Substitutions in a nanobody against a Brevundimonas DUF1902 protein

This site on the DUF1902 domain-containing protein from Brevundimonas mixes acidic side chains with exposed hydrophobic ones. A binder has to cover the greasy surfaces while leaving nearby carboxylates either in water or with polar partners. All structures and binding changes described here come from computation, and none has been checked by experiment.

Target sequence: MARYTVTAVWDAEAGVYWSQSNIVGLNVEAETLGEFVDLVETLAPSLMRDNDQQPGPITITGETAMKAAS

Starting nanobody (VHH): EVQLLESGGGEVQPGGSLRLSCAASGFTFTYRSISWYRQAPGKQREWVSTINPRGITDYAESVKGRFTISRDNAKNTLYLQMSSLRAEDTAVYYCAKLRLIPRGDNDEEELFYWGQGTLVTVKP

In silico complex, binder last:
Amino acid sequence: MARYTVTAVWDAEAGVYWSQSNIVGLNVEAETLGEFVDLVETLAPSLMRDNDQQPGPITITGETAMKAAS
Amino acid sequence: EVQLLESGGGEVQPGGSLRLSCAASGFTFTYRSISWYRQAPGKQREWVSTINPRGITDYAESVKGRFTISRDNAKNTLYLQMSSLRAEDTAVYYCAKLRLIPRGDNDEEELFYWGQGTLVTVKP
Repeated sequence: MARYTVTAVWDAEAGVYWSQSNIVGLNVEAETLGEFVDLVETLAPSLMRDNDQQPGPITITGETAMKAAS
Repeated sequence: EVQLLESGGGEVQPGGSLRLSCAASGFTFTYRSISWYRQAPGKQREWVSTINPRGITDYAESVKGRFTISRDNAKNTLYLQMSSLRAEDTAVYYCAKLRLIPRGDNDEEELFYWGQGTLVTVKP
């Protein structure tokens, strides 16, 4: 079973999370992690199908722009 | 409102080249990924290429090495340089930009704003 990752990377200049992934064609931006997850879940199945990637579990990870206590 | 206007389509011989343009408005172009899709007669619309705000490009395997996506942020314009064109590249080419949609049952086509398309015909 293929395994996929999607990383939500915060871009402070653009004010969005952008995607890094091993899912071919998955390039999304969202202002919140919730929206980011929604876009990934909606687009990934069709992109996997269209690019002959075997369906499989997707792990979504992200970092917040908020800095812990310093 | 988001508007996407494709141009540059036409007839070309096999092995030929063509450059498509997509004029974009109604959103902050420099902060968003923009894609090309295509739809051949009687087939589903399929993803071709995407360029993200950092200039990272991605391509469908069927066009890799032949097509080059680029953007001009000063002109709010997306480009697709197509080379070594083949009969199977004949399609209407669409510029597409993601829209924010609440979580739910959405068709893939509802996730994008689409242009009207520009026809590319590669002669037999």

Numbering is sequential along each chain and follows no antibody scheme. At the start, the binder's CDR1 and CDR2 meet target D11, A14, W18, G25, N27 and E29. Its CDR3 lies mainly against the target helix bearing L39, T42 and L43, and its framework residue W47 covers target V24, G25, L47 and N51. Each candidate is made from, and compared with, the best design so far, called the parent.

1. Q: What does P53Y/R54Y do to complex formation?
A: It is predicted to leave it unaffected. In CDR2, position 53 trades contact with target E29 for A14. Position 54 stays against target W18, replacing a salt bridge to D11 with hydrogen bonds to D11 and W18. Gains and losses may cancel, and the starting design remains the parent.

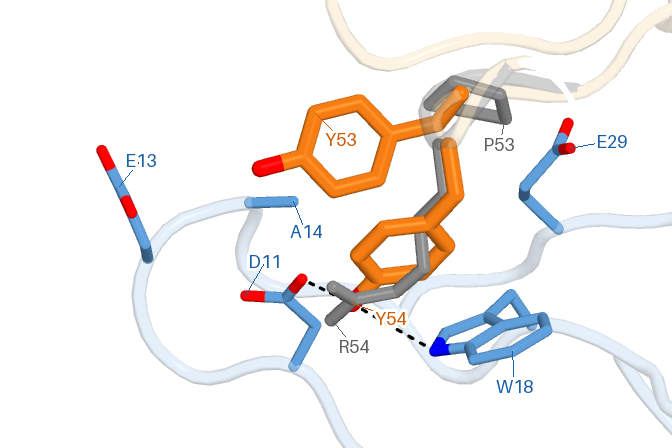
P53Y/R54Y, with old side chains in gray, new ones in orange, and target D11, E13, A14, W18 and E29 in blue. The close-ups each come from a single predicted structure, whose polar contacts are dashed; some don't hold up in repeat predictions, and the text doesn't count them.

2. Q: In which direction does L111Y push binding?
A: Nowhere; predicted binding stays put. The CDR3 leucine rests on target T42 and L43. Tyrosine adds a hydrogen bond to T42 but leaves L43, apparently an even trade, and is not kept.

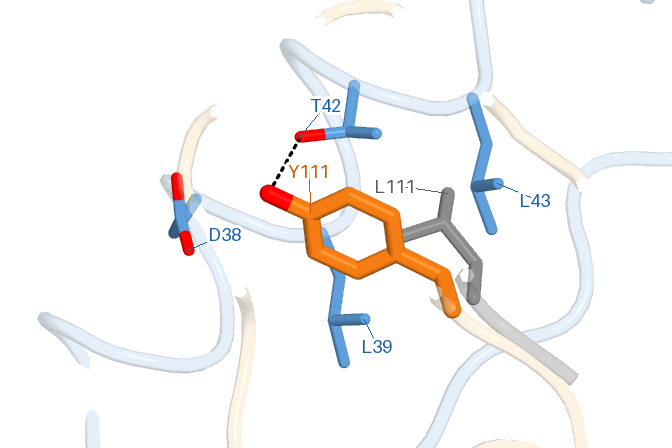
L111Y beside target D38, L39, T42 and L43.

3. Q: How does R103D change affinity?
A: It is expected to leave it unchanged. Neither side chain at this CDR3 position holds a lasting contact with the target, which may be why reversing the charge matters so little. The parent stands.

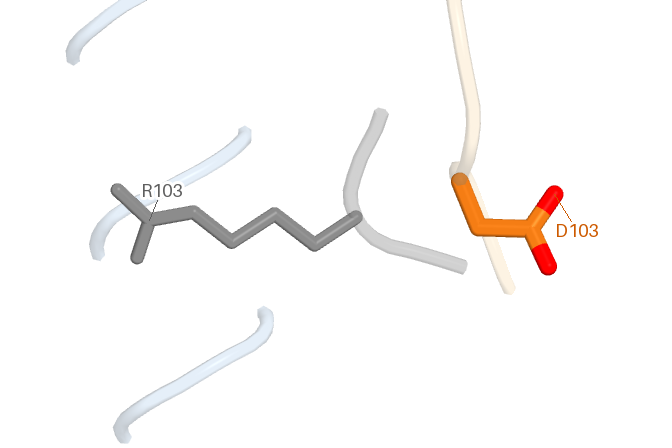
R103D, with the old binder overlaid on the new pose and no target residue near enough to draw.

4. Q: Does P53F represent an improvement in binding?
A: Yes, a predicted improvement. Proline touches only target E29, whereas phenylalanine reaches D11, A14, V16, W18 and E29, probably burying more nonpolar surface. Tyrosine in candidate 1 reaches only A14, perhaps because of its hydroxyl or its altered neighbour, so an aromatic ring is no guarantee. P53F is carried forward.

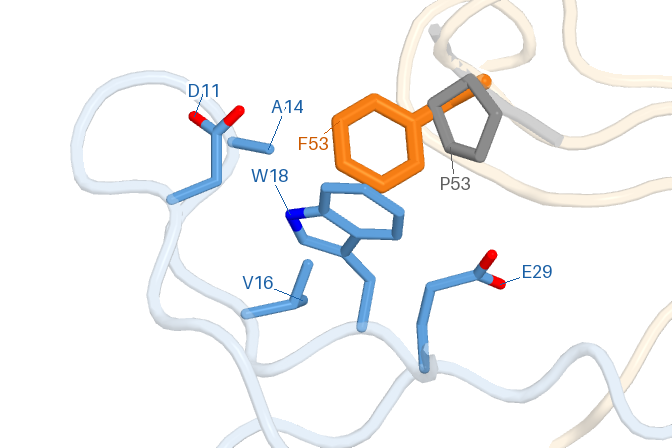
P53F among target D11, A14, V16, W18 and E29.

5. Q: Is the R103T variant a poorer binder than the parent?
A: No, it is modelled as equivalent. In this parent, binder R103 forms a salt bridge with target D38, while threonine makes no stable contact. An exposed ion pair may gain little over solvation by water. Arginine stays.

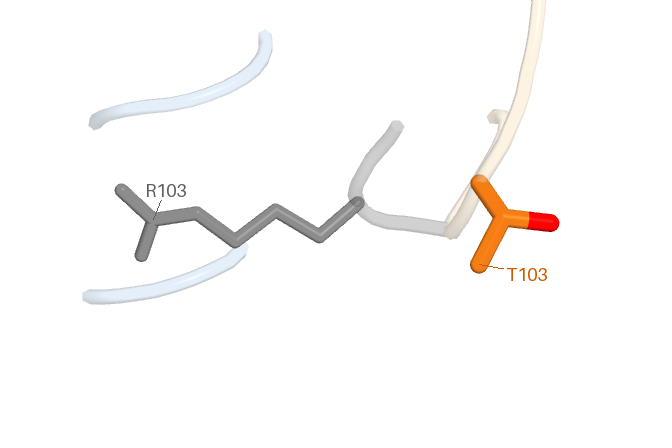
R103T, with the old binder superimposed on the new pose and no target residue within drawing range.

6. Q: What is the outcome of R32I for complex formation?
A: No effect is predicted. This CDR1 arginine gives up a salt bridge with target E31, and isoleucine only grazes E29. A new backbone hydrogen bond between binder W47 and target D50 may compensate, or the bridge may be worth little. The parent is retained.

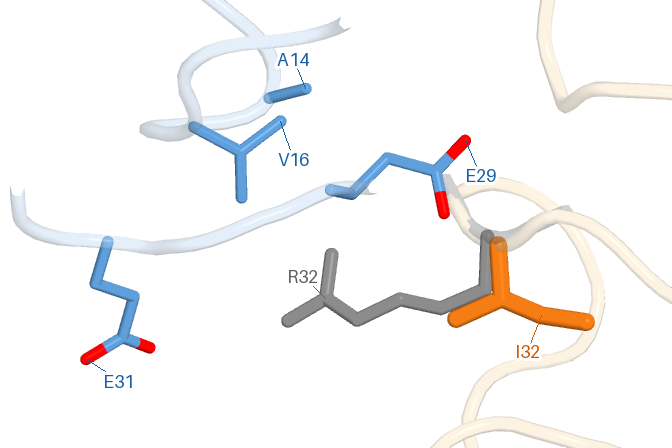
R32I near target A14, V16, E29 and E31.

7. Q: In which direction does S33Y push binding?
A: Downward, by prediction. The CDR1 serine hydrogen-bonds to target E29 through both backbone and side chain. Tyrosine keeps the backbone bond and adds contacts with target W18, S19, N27 and V28, but binder F53 loses E29 and binder W47 loses N51. The large ring probably unseats other parts of the interface, and serine stays.

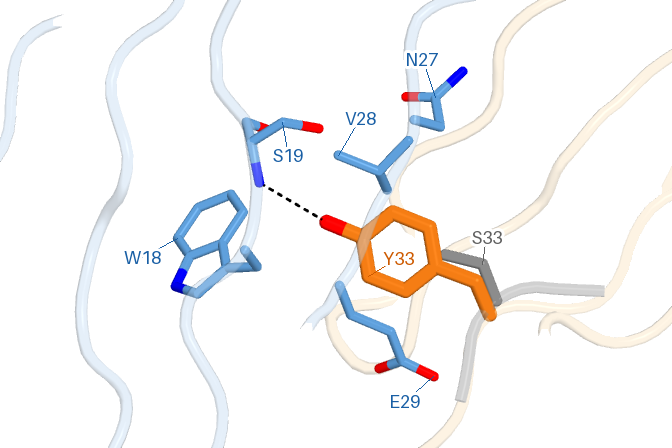
S33Y with target W18, S19, N27, V28 and E29.

8. Q: How does I56V/F112N change affinity?
A: Computed affinity is about the same. Shortening CDR2 residue 56 removes its contact with target W18, and asparagine at CDR3 position 112 gives up target L43. Both contacts seem peripheral, perhaps because other binder residues cover the same side chains. Neither substitution is kept.

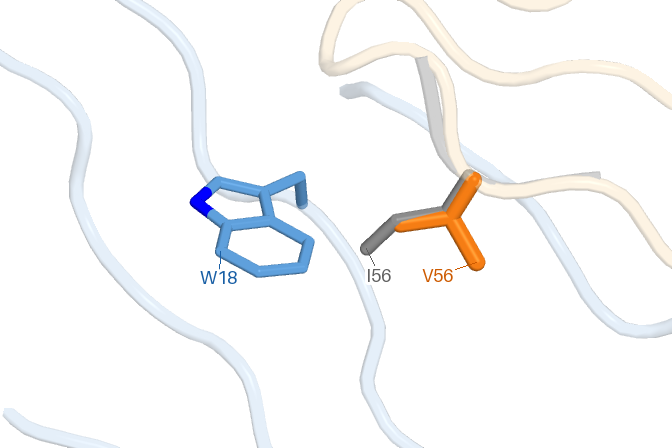
I56V beside target W18.

9. Q: Does R32K represent an improvement in binding?
A: No; predicted binding is neither better nor worse. Lysine preserves the positive charge yet loses the salt bridge to target E31 and only brushes E29. Together with R32I, this suggests that the bridge is dispensable. The parent is unchanged.

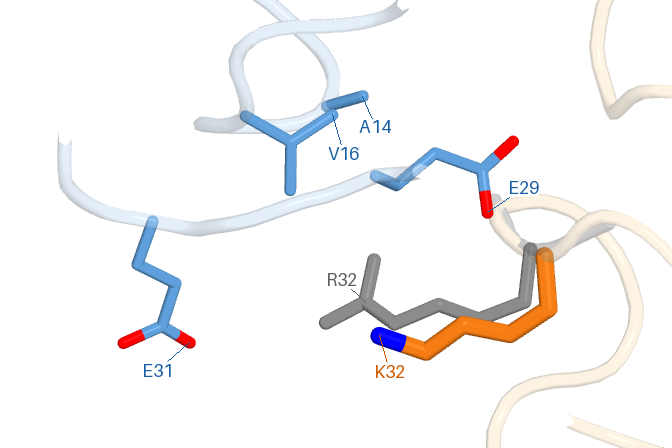
R32K near target A14, V16, E29 and E31.

10. Q: Is the D58Y/R103Y variant a poorer binder than the parent?
A: Yes, it is predicted to be poorer. CDR2 position 58 exchanges a hydrogen bond to the target G25 backbone for packing against N27. Position 103 loses its salt bridge to target D38 and just skims E35 and D38. Earlier tolerance at 103 casts suspicion on D58Y, though this pair cannot settle the matter. Both are dropped.

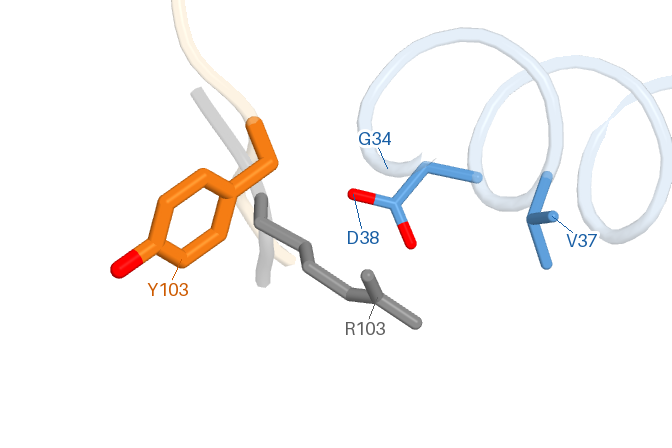
R103Y with target G34, V37 and D38.

11. Q: What does I101A/G104Y do to complex formation?
A: It is predicted to make no real difference. Neither original CDR3 residue steadily touches the target. Alanine now grazes target E35, and tyrosine lies against D38 while binder R103 loses its hold there. One contact seems simply to replace another, and the parent stands.

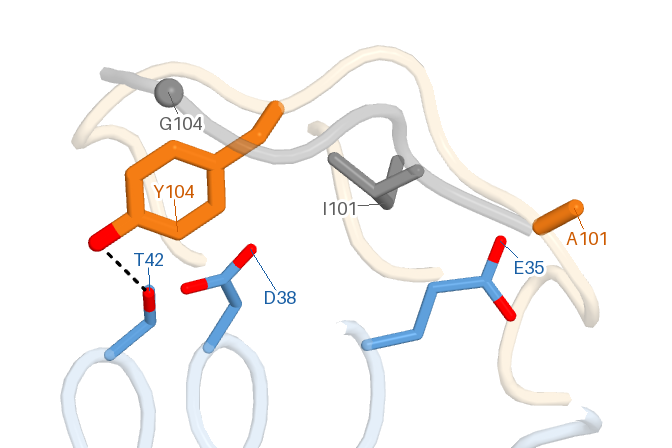
I101A/G104Y with target E35, D38 and T42.

12. Q: In which direction does S33A push binding?
A: Neither way, as modelled. Alanine loses the side-chain hydrogen bond to target E29 but preserves the backbone one, and binder R103 lets go of target D38. Set beside S33Y, this suggests that small size matters more here than the hydroxyl. Serine is retained.

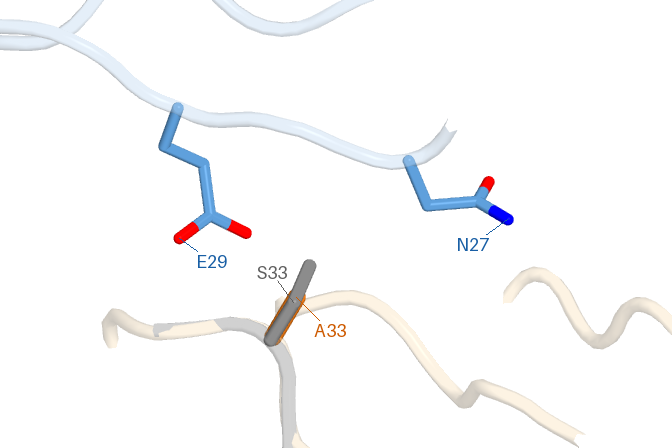
S33A beside target N27 and E29.

13. Q: How does D58P change affinity?
A: It is expected to stay level. Proline replaces the hydrogen bond to target G25 with packing against G25 and N27. Target D50 gains a backbone hydrogen bond with binder W47 but sits near the like-charged binder E46, and binder R103 releases target D38. The bond to G25 appears replaceable, though proline is not adopted.

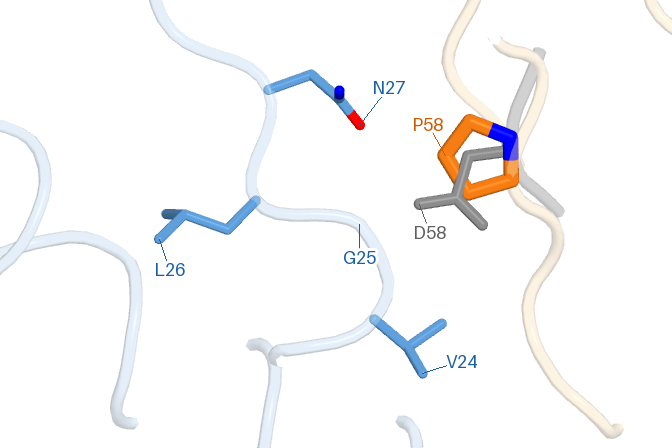
D58P with target V24, G25, L26 and N27.

14. Q: Does R103Y alone represent an improvement in binding?
A: No; computed binding is no better and no worse. The salt bridge to target D38 dwindles to a glancing touch, and the parent stays. This points to D58Y as the liability in candidate 10. Since proline is tolerated at 58, tyrosine's bulk is a likelier cause than the missing hydrogen bond.

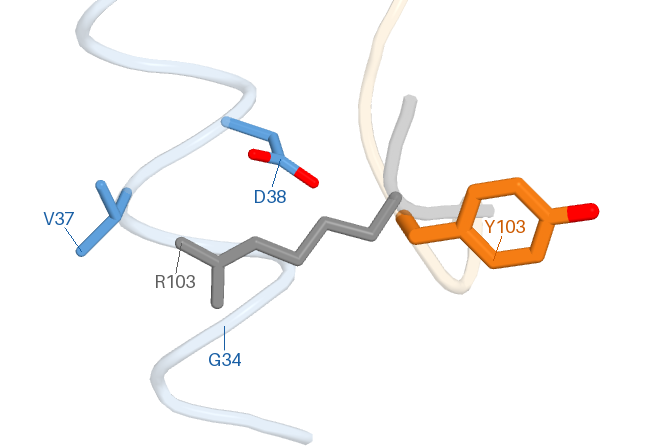
R103Y near target G34, V37 and D38.

15. Q: Is the G104F variant a poorer binder than the parent?
A: No, it is predicted to be equivalent. Like glycine, phenylalanine finds no lasting partner, and the bridge from binder R103 to target D38 again disappears. A hydrophobic ring presumably offers little without a surface to cover. Glycine stays.

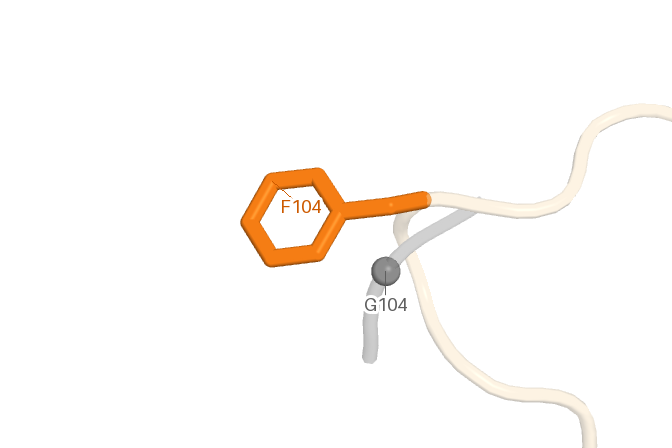
G104F, with no target residue close enough to show.

16. Q: What is the outcome of Y31L/R54Y for complex formation?
A: Complex formation is predicted to be favoured. In CDR1, leucine touches target E13 as well as A14. In CDR2, tyrosine stays against target W18 and replaces the D11 salt bridge with a hydrogen bond. Binder R32 gains a hydrogen bond to the target A14 backbone and binder E61 a backbone hydrogen bond with target N51, while R103 leaves target D38. The loops may fit more closely, but neither substitution is tested alone, so neither can take the credit. Both are carried forward.

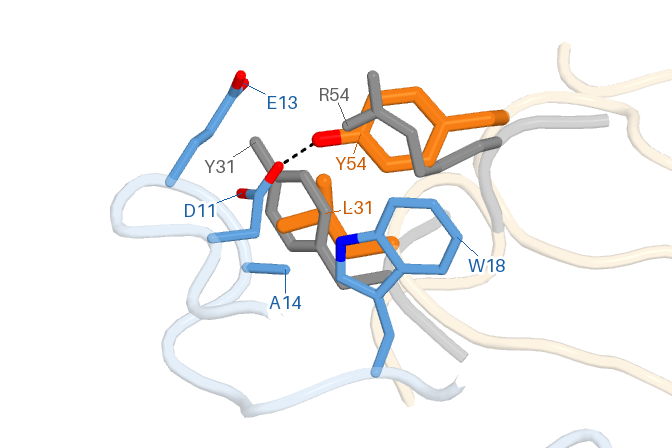
Y31L/R54Y with target D11, E13, A14 and W18.

17. Q: In which direction does R32K/P102L push binding?
A: Sharply downward, by prediction. Lysine loses the hydrogen bond to the target A14 backbone, and binder L31 also leaves A14. In CDR3, proline rests on target E35 and L39, whereas leucine holds neither, although binder I101 picks up L39. Losing proline's rigidity may reshape the loop. However, the neutral R32K of candidate 9 predates arginine's bond to A14, so either substitution could contribute. Neither is kept.

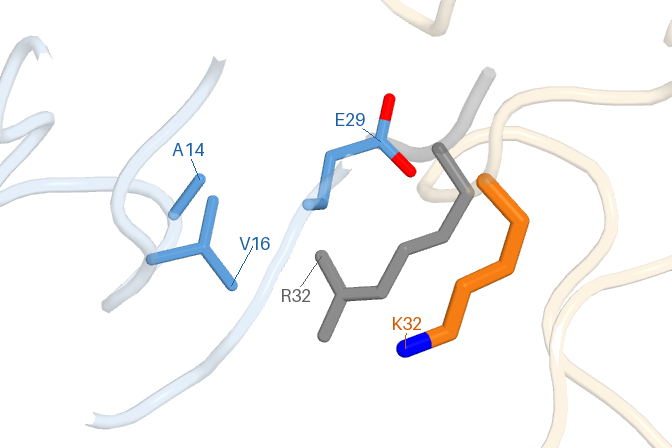
R32K near target A14, V16 and E29.

18. Q: How does L98M change affinity?
A: It is predicted to raise it. Methionine keeps this CDR3 position against target V28 and L39 and also reaches E29. Binder L100 gains contact with target E31, and binder R103 meets target G34 and hydrogen-bonds to its backbone. The longer, unbranched side chain may let the loop settle more snugly. L98M is kept.

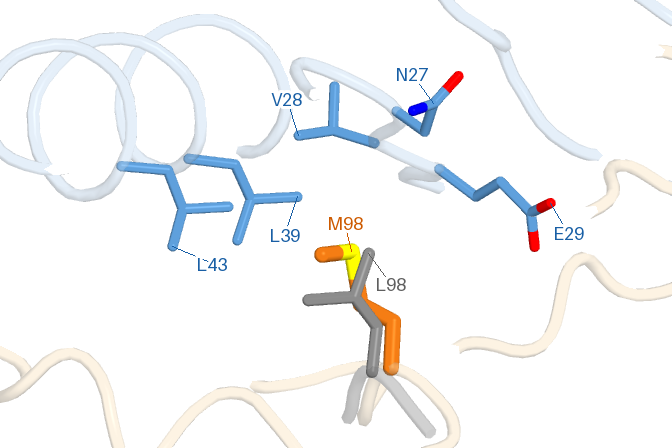
L98M among target N27, V28, E29, L39 and L43.

The best design overall is Y31L/P53F/R54Y/L98M. It is predicted to bind far better than the start, and its interface is modelled with confidence.

Final sequence: EVQLLESGGGEVQPGGSLRLSCAASGFTFTLRSISWYRQAPGKQREWVSTINFYGITDYAESVKGRFTISRDNAKNTLYLQMSSLRAEDTAVYYCAKMRLIPRGDNDEEELFYWGQGTLVTVKP

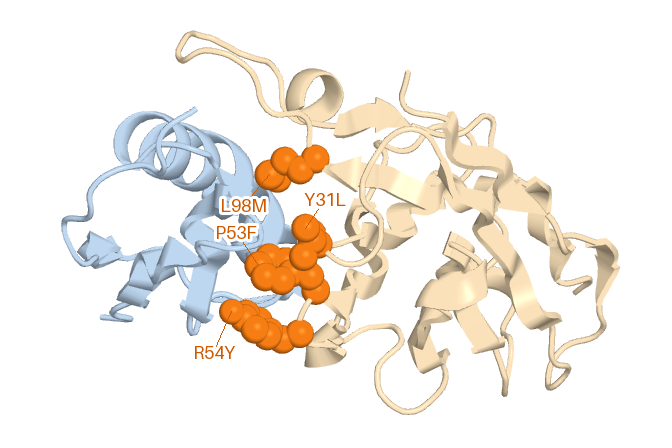
The whole final complex, with the target in pale blue, the binder in pale orange and the Y31L/P53F/R54Y/L98M side chains as orange spheres.

The predictions favour a binder that fits nonpolar side chains closely against this acidic target. The clearest cases are phenylalanine at binder position 53, over target A14, V16 and W18, and methionine at 98, against target V28, E29 and L39. Binder L31 and Y54 are supported as a pair around target D11, E13, A14 and W18. Binder W47 supplies further packing, though it is never varied, and either leucine or tyrosine serves at 111 on the target helix.

Binder position 33 is best kept small, with its backbone bonded to target E29, and 58 accepts compact aspartate or proline. The salt bridges to target E31 and D38 appear optional, and the substitutions tried at binder 103 and 104 bring no predicted gain. The predictions argue against tyrosine at 33, probably against tyrosine at 58, and most strongly against replacing R32 and P102 together when both are engaged with the target.